Side-chain changes in a minibinder against an OmpR/PhoB-type domain

The starting design is a three-helix minibinder of 69 residues with no reliably predicted position on its target, an OmpR/PhoB-type domain-containing protein from Lachnospiraceae. All structures and binding outcomes described here come from computation, and none has been measured.

Target sequence: MLSVLSDEIGFEPVQSVTSPILSFPGLEIKLYQRRVLRDGEDISLTRLEYGTLAYLASSPGRVFTQEQIFEAVWDMNSDSCHSSVVNVICNLRKKIELDSKNPAYIKTLLGVGYKFGMERSGG

Starting binder: EEEFSDEEFEEFQQEFGQIVKSLSGEEQEEYMQMIQEAQDMSYDEQMELFAKNFPKFKKLRKEYKKKQQ

The two are predicted to dock like this:
Amino acid sequence: MLSVLSDEIGFEPVQSVTSPILSFPGLEIKLYQRRVLRDGEDISLTRLEYGTLAYLASSPGRVFTQEQIFEAVWDMNSDSCHSSVVNVICNLRKKIELDSKNPAYIKTLLGVGYKFGMERSGG
Amino acid sequence: EEEFSDEEFEEFQQEFGQIVKSLSGEEQEEYMQMIQEAQDMSYDEQMELFAKNFPKFKKLRKEYKKKQQ
């Protein structure tokens, strides 16, 4: 609600940190390096898996439709015949969730779409 | 890999979305409020909630439960 604070709009860190990091319980996403750490260990994600994860995690709690994810993450020049959004979500869950049948990070909202269901750890 | 469960879930999601779009404007507003409050519920609990409040979802709940068995 008040996550958009008035005085320091634009996320200006003290020194304009070169690599913003999204931190969550058990998961870190280093956006500039395109690296994902699960419990401190690097996880190898495909380009589409990483892009989907980063897209959702950049707006935690916000719901995105399959079409929105496709438009934001798929590149029609390079990805036009690759896995569907559902396939990418499924494979992503298998790599980052403790239990892909009861996901904690990548959540589905029935009839609407997907969201990142963890709150930031701070930082 | 459990590709079957995720693809089946996508089919349910798409059918779910079609039902949501078929609802009246008042019912759609009610659904959107309900899903926001239910976002922390399990999928089983969400399905029961929606079938209870929107009869159009009862058939879909039955299909969902069959796939859970």

Each trial alters the best design so far, called the reference, and is compared with it.

1. F9Y+Q46Y weakens predicted affinity for the target. The changes add a hydroxyl to an aromatic ring in binder helix 1 and replace an amide with a bulky ring in helix 3. Neither design docks convincingly, so contacts cannot explain the loss, and the starting design remains the reference.

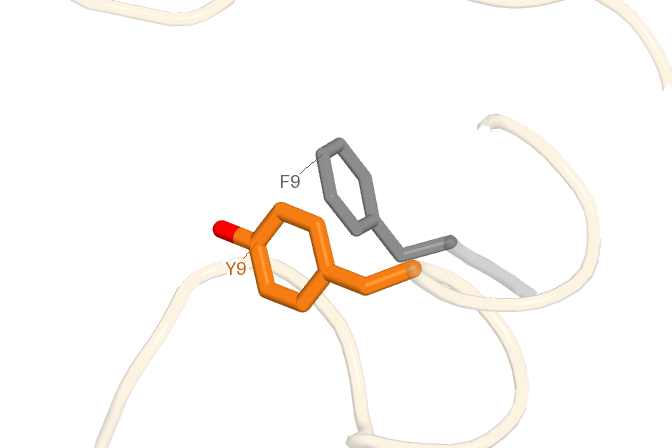
F9Y, with the old binder overlaid on the new pose, the old side chain gray and the new one orange; target residues, blue in other close-ups, are too distant to appear. Dashes in these pictures mark polar contacts in a single prediction; the text follows the consensus of the predictions, so the two can differ.

2. Relative to the reference, Q39E+Y43I leaves the modelled association about the same. Binder helix 2 gains a negative charge, and helix 3 trades an aromatic ring for a branched aliphatic group. The binder's placement stays uncertain, and neither change is kept.

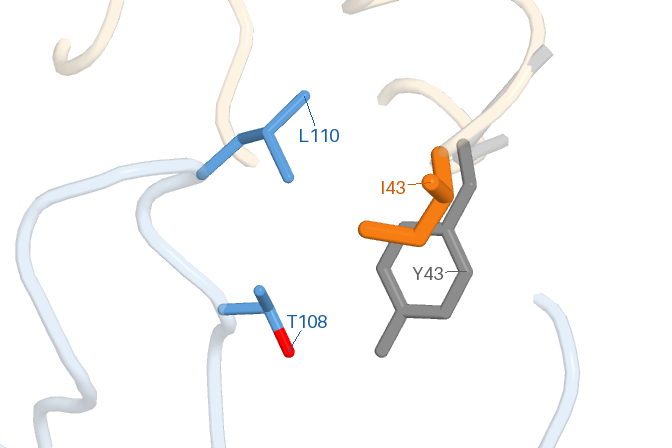
Y43I beside target Thr108 and Leu110, with the old binder overlaid on the new pose.

3. Following E10V+Q13W, the complex is predicted to be less stable. Two polar side chains in binder helix 1 become hydrophobic, and a negative charge disappears. With no dependable pose before or after, the cause is unclear, and the pair is dropped.

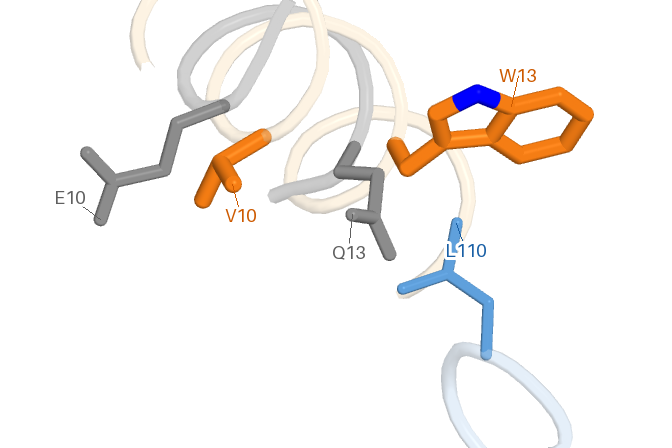
E10V+Q13W near target Leu110, with the old binder overlaid on the new pose.

4. D6E+E7Q+Q14M is a predicted improvement and becomes the reference. The binder now adopts a defined pose. In its first helix, Gln7 brushes target Val86 and Asn87, Met14 grazes target Gln66, and Glu6 makes no lasting contact. Losing a charge near Val86 or adding a nonpolar methionine may help, but the contacts are light and no single change can take the credit.

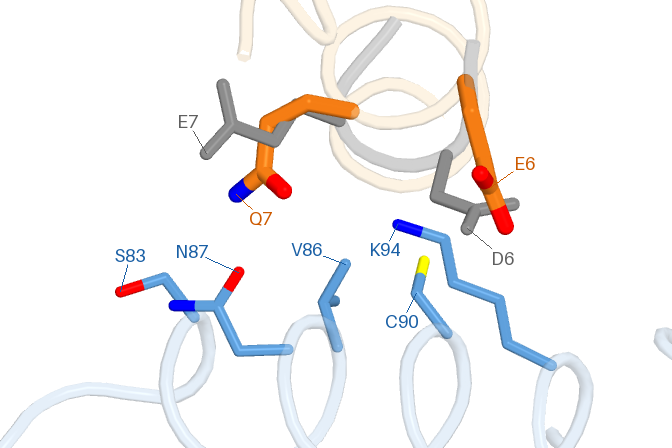
D6E+E7Q with target Ser83, Val86, Asn87, Cys90 and Lys94.

5. D44S improves predicted affinity and is carried forward. In binder helix 3, Asp44 has no consistent partner, whereas Ser44 just reaches target Lys101. The pose shifts: binder Glu11 meets target Val86, binder Met14 meets target Gly113, and binder Gln39 replaces Tyr31 in hydrogen bonding to the target's Leu110 backbone. Binder Gln13 and Phe16 each give up a contact. The gain may owe more to this reseating than to serine's own light touch.

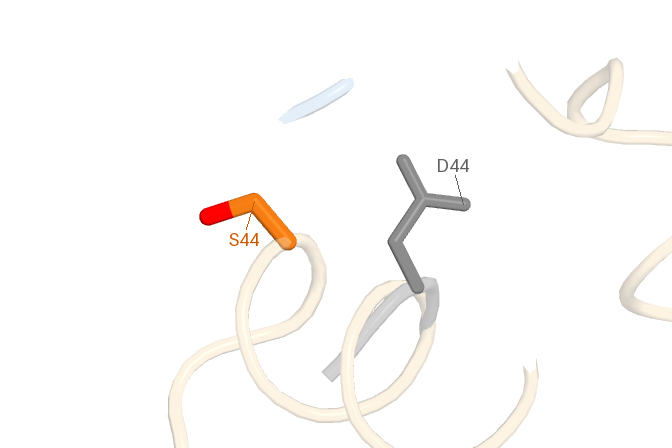
D44S, with the old binder overlaid on the new pose and no target residue close enough to draw.

6. Compared with the reference, E11R+S44E greatly weakens the modelled association and is discarded. Binder Glu11, which rests against target Val86, reverses its charge, while binder position 44 becomes acidic again near target Lys101. The variant loses its defined pose, and either change could be responsible.

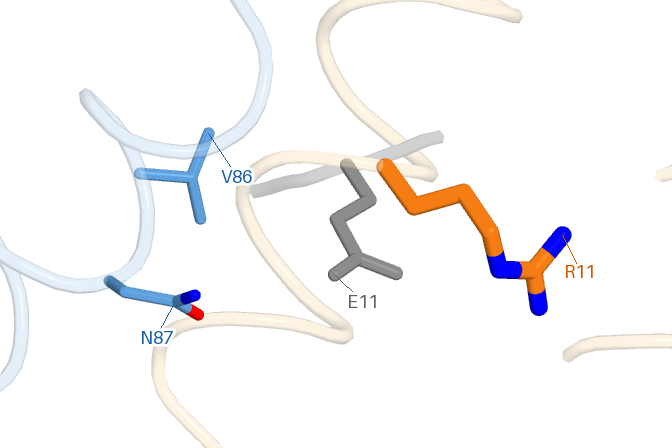
E11R near target Val86 and Asn87, with the variant overlaid on the earlier design's pose.

7. With I35V+S44Q, the computed complex is far more stable, and this design becomes the reference. Binder Gln44 hydrogen bonds to the backbone of target Lys101, plausibly because glutamine reaches farther than serine. In helix 2, Ile35 packs against target Leu110, whereas the smaller Val35 only skims Leu110 and Val112. Binder Glu10 and Phe16 gain packing against target Cys90 and Leu110 respectively, and binder Lys21 forms a salt bridge with target Glu67, although binder Met14 and Gln39 lose contacts. This trial alone cannot divide the credit between the changes.

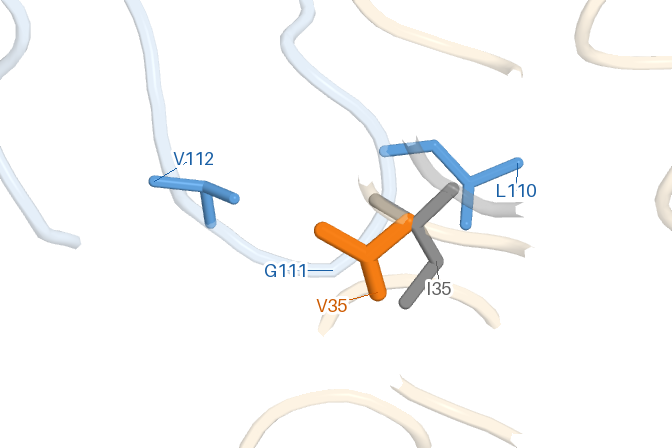
I35V with target Leu110, Gly111 and Val112.

8. E10W is a large predicted impairment and is rejected. From binder helix 1, Glu10 forms a salt bridge with target Arg93, hydrogen bonds to Thr108 and Tyr114, and lies against Val86 and Cys90. A carboxylate suits this meeting of a positive charge and hydroxyl groups. Tryptophan is neutral and much bulkier, which probably explains why the variant has no reliable placement.

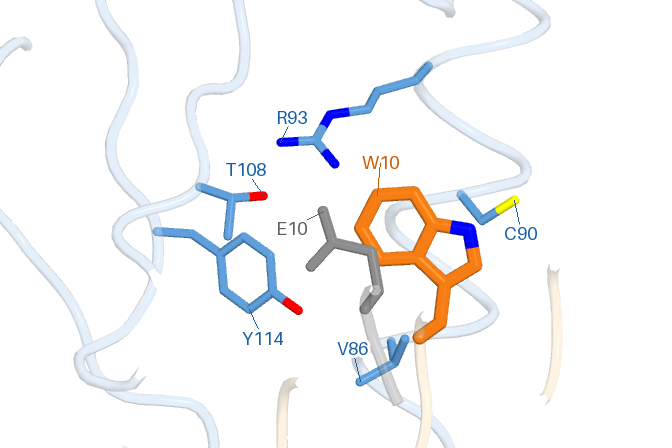
E10W with target Val86, Cys90, Arg93, Thr108 and Tyr114.

9. Y43L+Q44S sharply weakens predicted affinity, so the reference stands. Binder Tyr43 lies across target Lys101, Pro103 and Thr108, but Leu43 meets target Leu110 instead, and Ser44 lacks glutamine's bond to the Lys101 backbone. As the binder moves, its Glu6 leaves target Lys101 for Cys90. Together the changes appear to release helix 3 from the loop carrying Lys101.

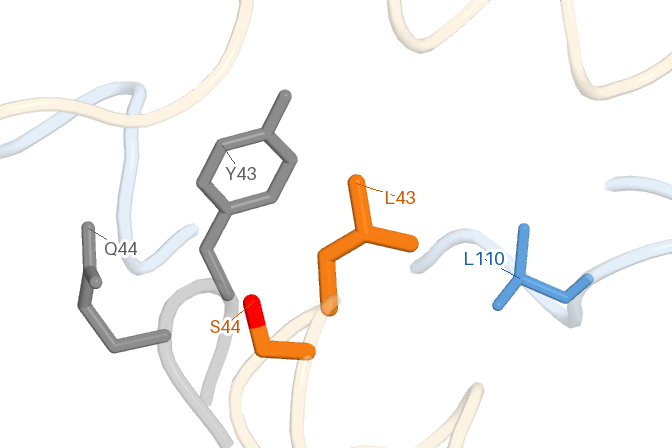
Y43L+Q44S near target Leu110, with the old binder overlaid on the new pose.

10. Relative to the reference, V35M makes the modelled association much weaker and is not kept. Binder Met35 packs against target Leu109 and Leu110, where valine makes only glancing contact. However, binder Ala38 loses target Leu110, and binder Glu6 exchanges target Lys101 for Cys90 and a salt bridge with Arg93. The longer side chain may win local packing at the expense of the fit elsewhere.

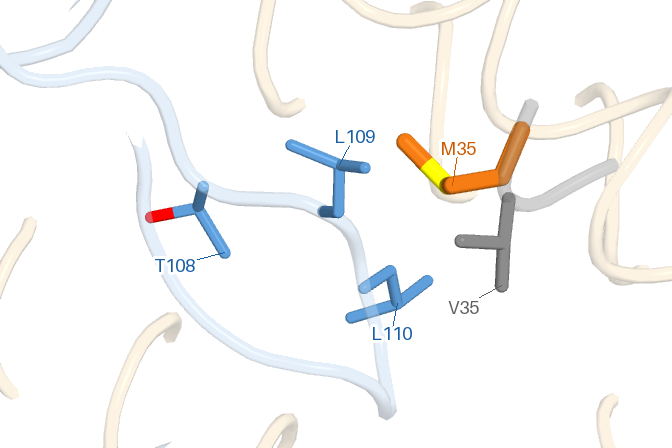
V35M with target Thr108, Leu109 and Leu110, the old binder overlaid on the new pose.

11. Following Q44S, the predicted complex is far less stable, and glutamine stays. Binder Ser44 makes no persistent contact in place of the hydrogen bond to target Lys101. The pose shifts, and binder Glu6 loses its own bonds to target Ser100 and Lys101. This reversal isolates position 44: serine outperforms aspartate in trial 5, but glutamine's longer reach seems to secure the loop much better.

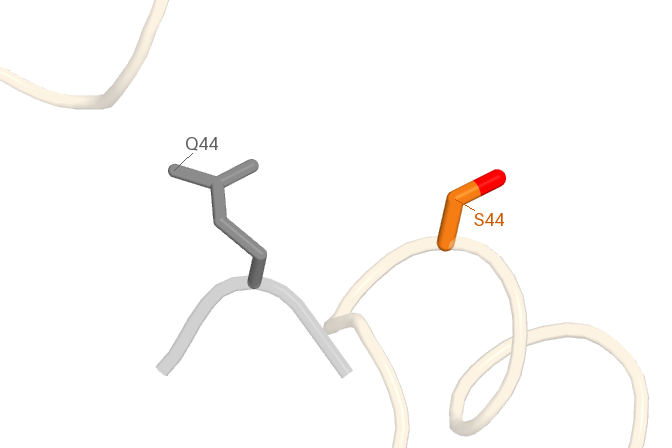
Q44S, with the old binder overlaid on the new pose and no target residue within drawing range.

12. E11H+Q44S is a large setback in the prediction and is dropped. Binder His11 does not maintain glutamate's packing against target Val86, and Ser44 again lets go of target Lys101. The binder shifts, bringing its Glu6 to target Asn87 and its Phe9 to Val86. Since Q44S is very damaging alone, histidine's share is unknown.

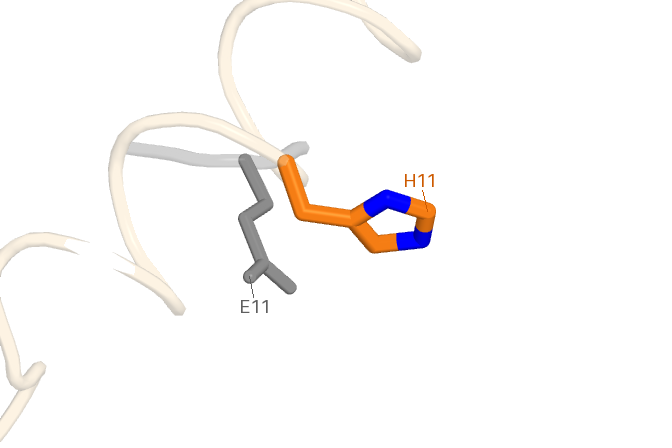
E11H, with the old binder overlaid on the new pose and no target residue near enough to show.

13. E11R greatly lowers predicted affinity, so Glu11 is retained. Binder Arg11 only grazes target Val86. Although binder Phe9 gains target Thr108, binder Glu6 loses target Lys101, and the salt bridge from binder Lys21 to target Glu67 breaks. Arginine's length or opposite charge may disturb the seating of helix 1, and could also contribute to the loss in trial 6.

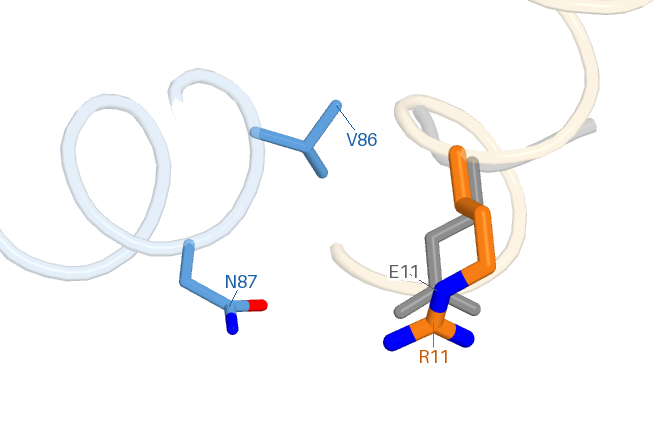
E11R with target Val86 and Asn87.

14. Against the reference, Y31S severely weakens the computed association and is rejected. Tyr31, in binder helix 2, has no regular contact with the target, yet the serine variant cannot be placed with confidence. Interface contacts do not explain this. One possibility is that the large ring supports the packing of the binder's own helices.

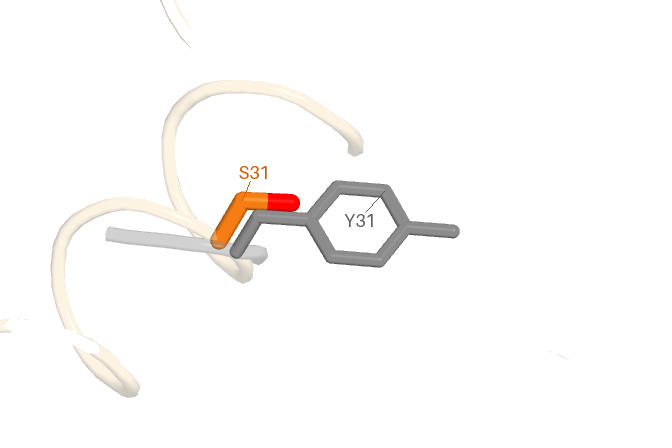
Y31S, with the variant overlaid on the earlier design's pose and no target residue close enough to draw.

15. After Y43L, the modelled complex is much less stable, and tyrosine stays. Binder Leu43 still touches target Pro103 but loses Lys101 and Thr108, while binder Glu6 loses contacts with target Ser100 and Lys101. The change is therefore costly even with Gln44 present. A broad, flat ring apparently spans this surface in a way that leucine cannot.

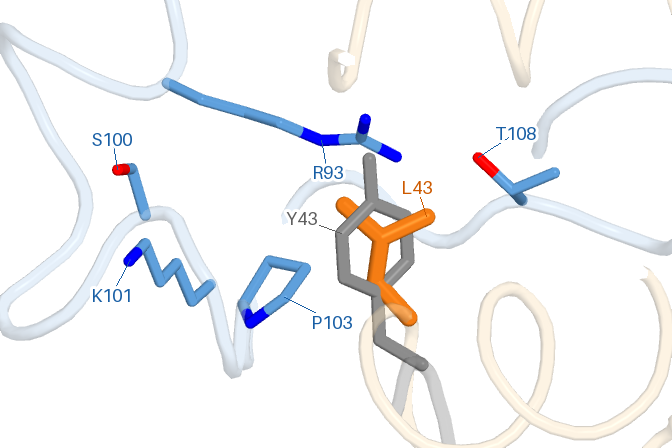
Y43L with target Arg93, Ser100, Lys101, Pro103 and Thr108.

16. E11H+Y43L is a large predicted impairment and leaves the reference unchanged. Neither new side chain holds on to the target, so binder position 11 loses Val86 and position 43 loses Lys101, Pro103 and Thr108. In the shifted pose, binder Glu6 moves from target Ser100 to Asn87, and binder Glu10 bonds to target Ser84. Y43L is harmful by itself, so histidine's effect again cannot be separated.

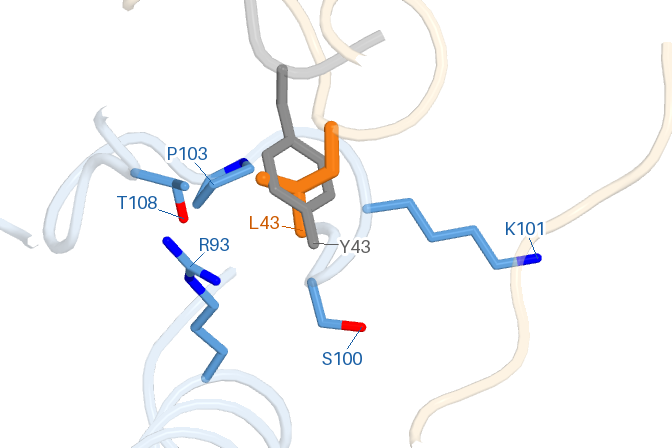
Y43L in the double variant, with target Arg93, Ser100, Lys101, Pro103 and Thr108.

The best design overall comes from trial 7 and differs from the start by D6E+E7Q+Q14M+I35V+D44Q. It is predicted to bind far better than the starting design, with a confidently modelled interface.

Final binder: EEEFSEQEFEEFQMEFGQIVKSLSGEEQEEYMQMVQEAQDMSYQEQMELFAKNFPKFKKLRKEYKKKQQ

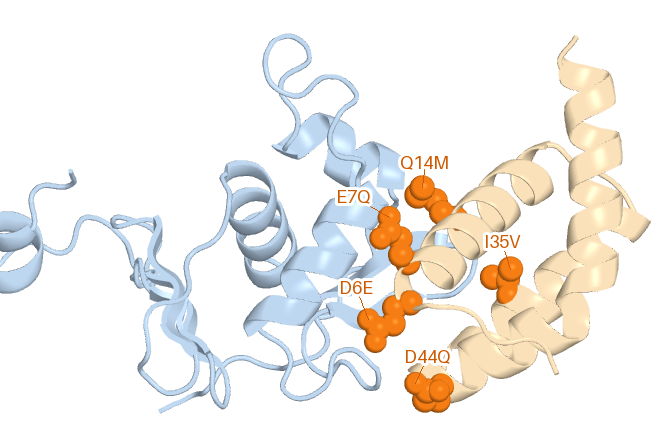
The whole final complex, with the target pale blue, the binder pale orange and the side chains that differ from the start as orange spheres.

The predictions favor a binder that surrounds target Leu110 with nonpolar side chains, here Phe9, Phe16, Ala38 and Phe50, while Gln13 and Gln46 hydrogen bond to the nearby target backbone. They favor a carboxylate at binder position 10 to meet target Arg93, Thr108 and Tyr114. The target loop from Ser100 to Pro103 is best served by a broad aromatic ring at binder position 43 and a long, neutral hydrogen bonding group at 44, accompanied by Glu6. Along helix 1, binder Gln7, Glu11, Met14 and Lys21 meet target Asn87, Val86, Gln66 and Glu67 respectively. Several of these roles, including the cluster around Leu110, rest on modelled contacts rather than isolated changes.

The predictions disfavor tryptophan at binder position 10, arginine at 11, methionine in place of valine at 35, leucine at 43 and serine in place of glutamine at 44. They also favor keeping Tyr31, even though it makes no lasting contact with the target.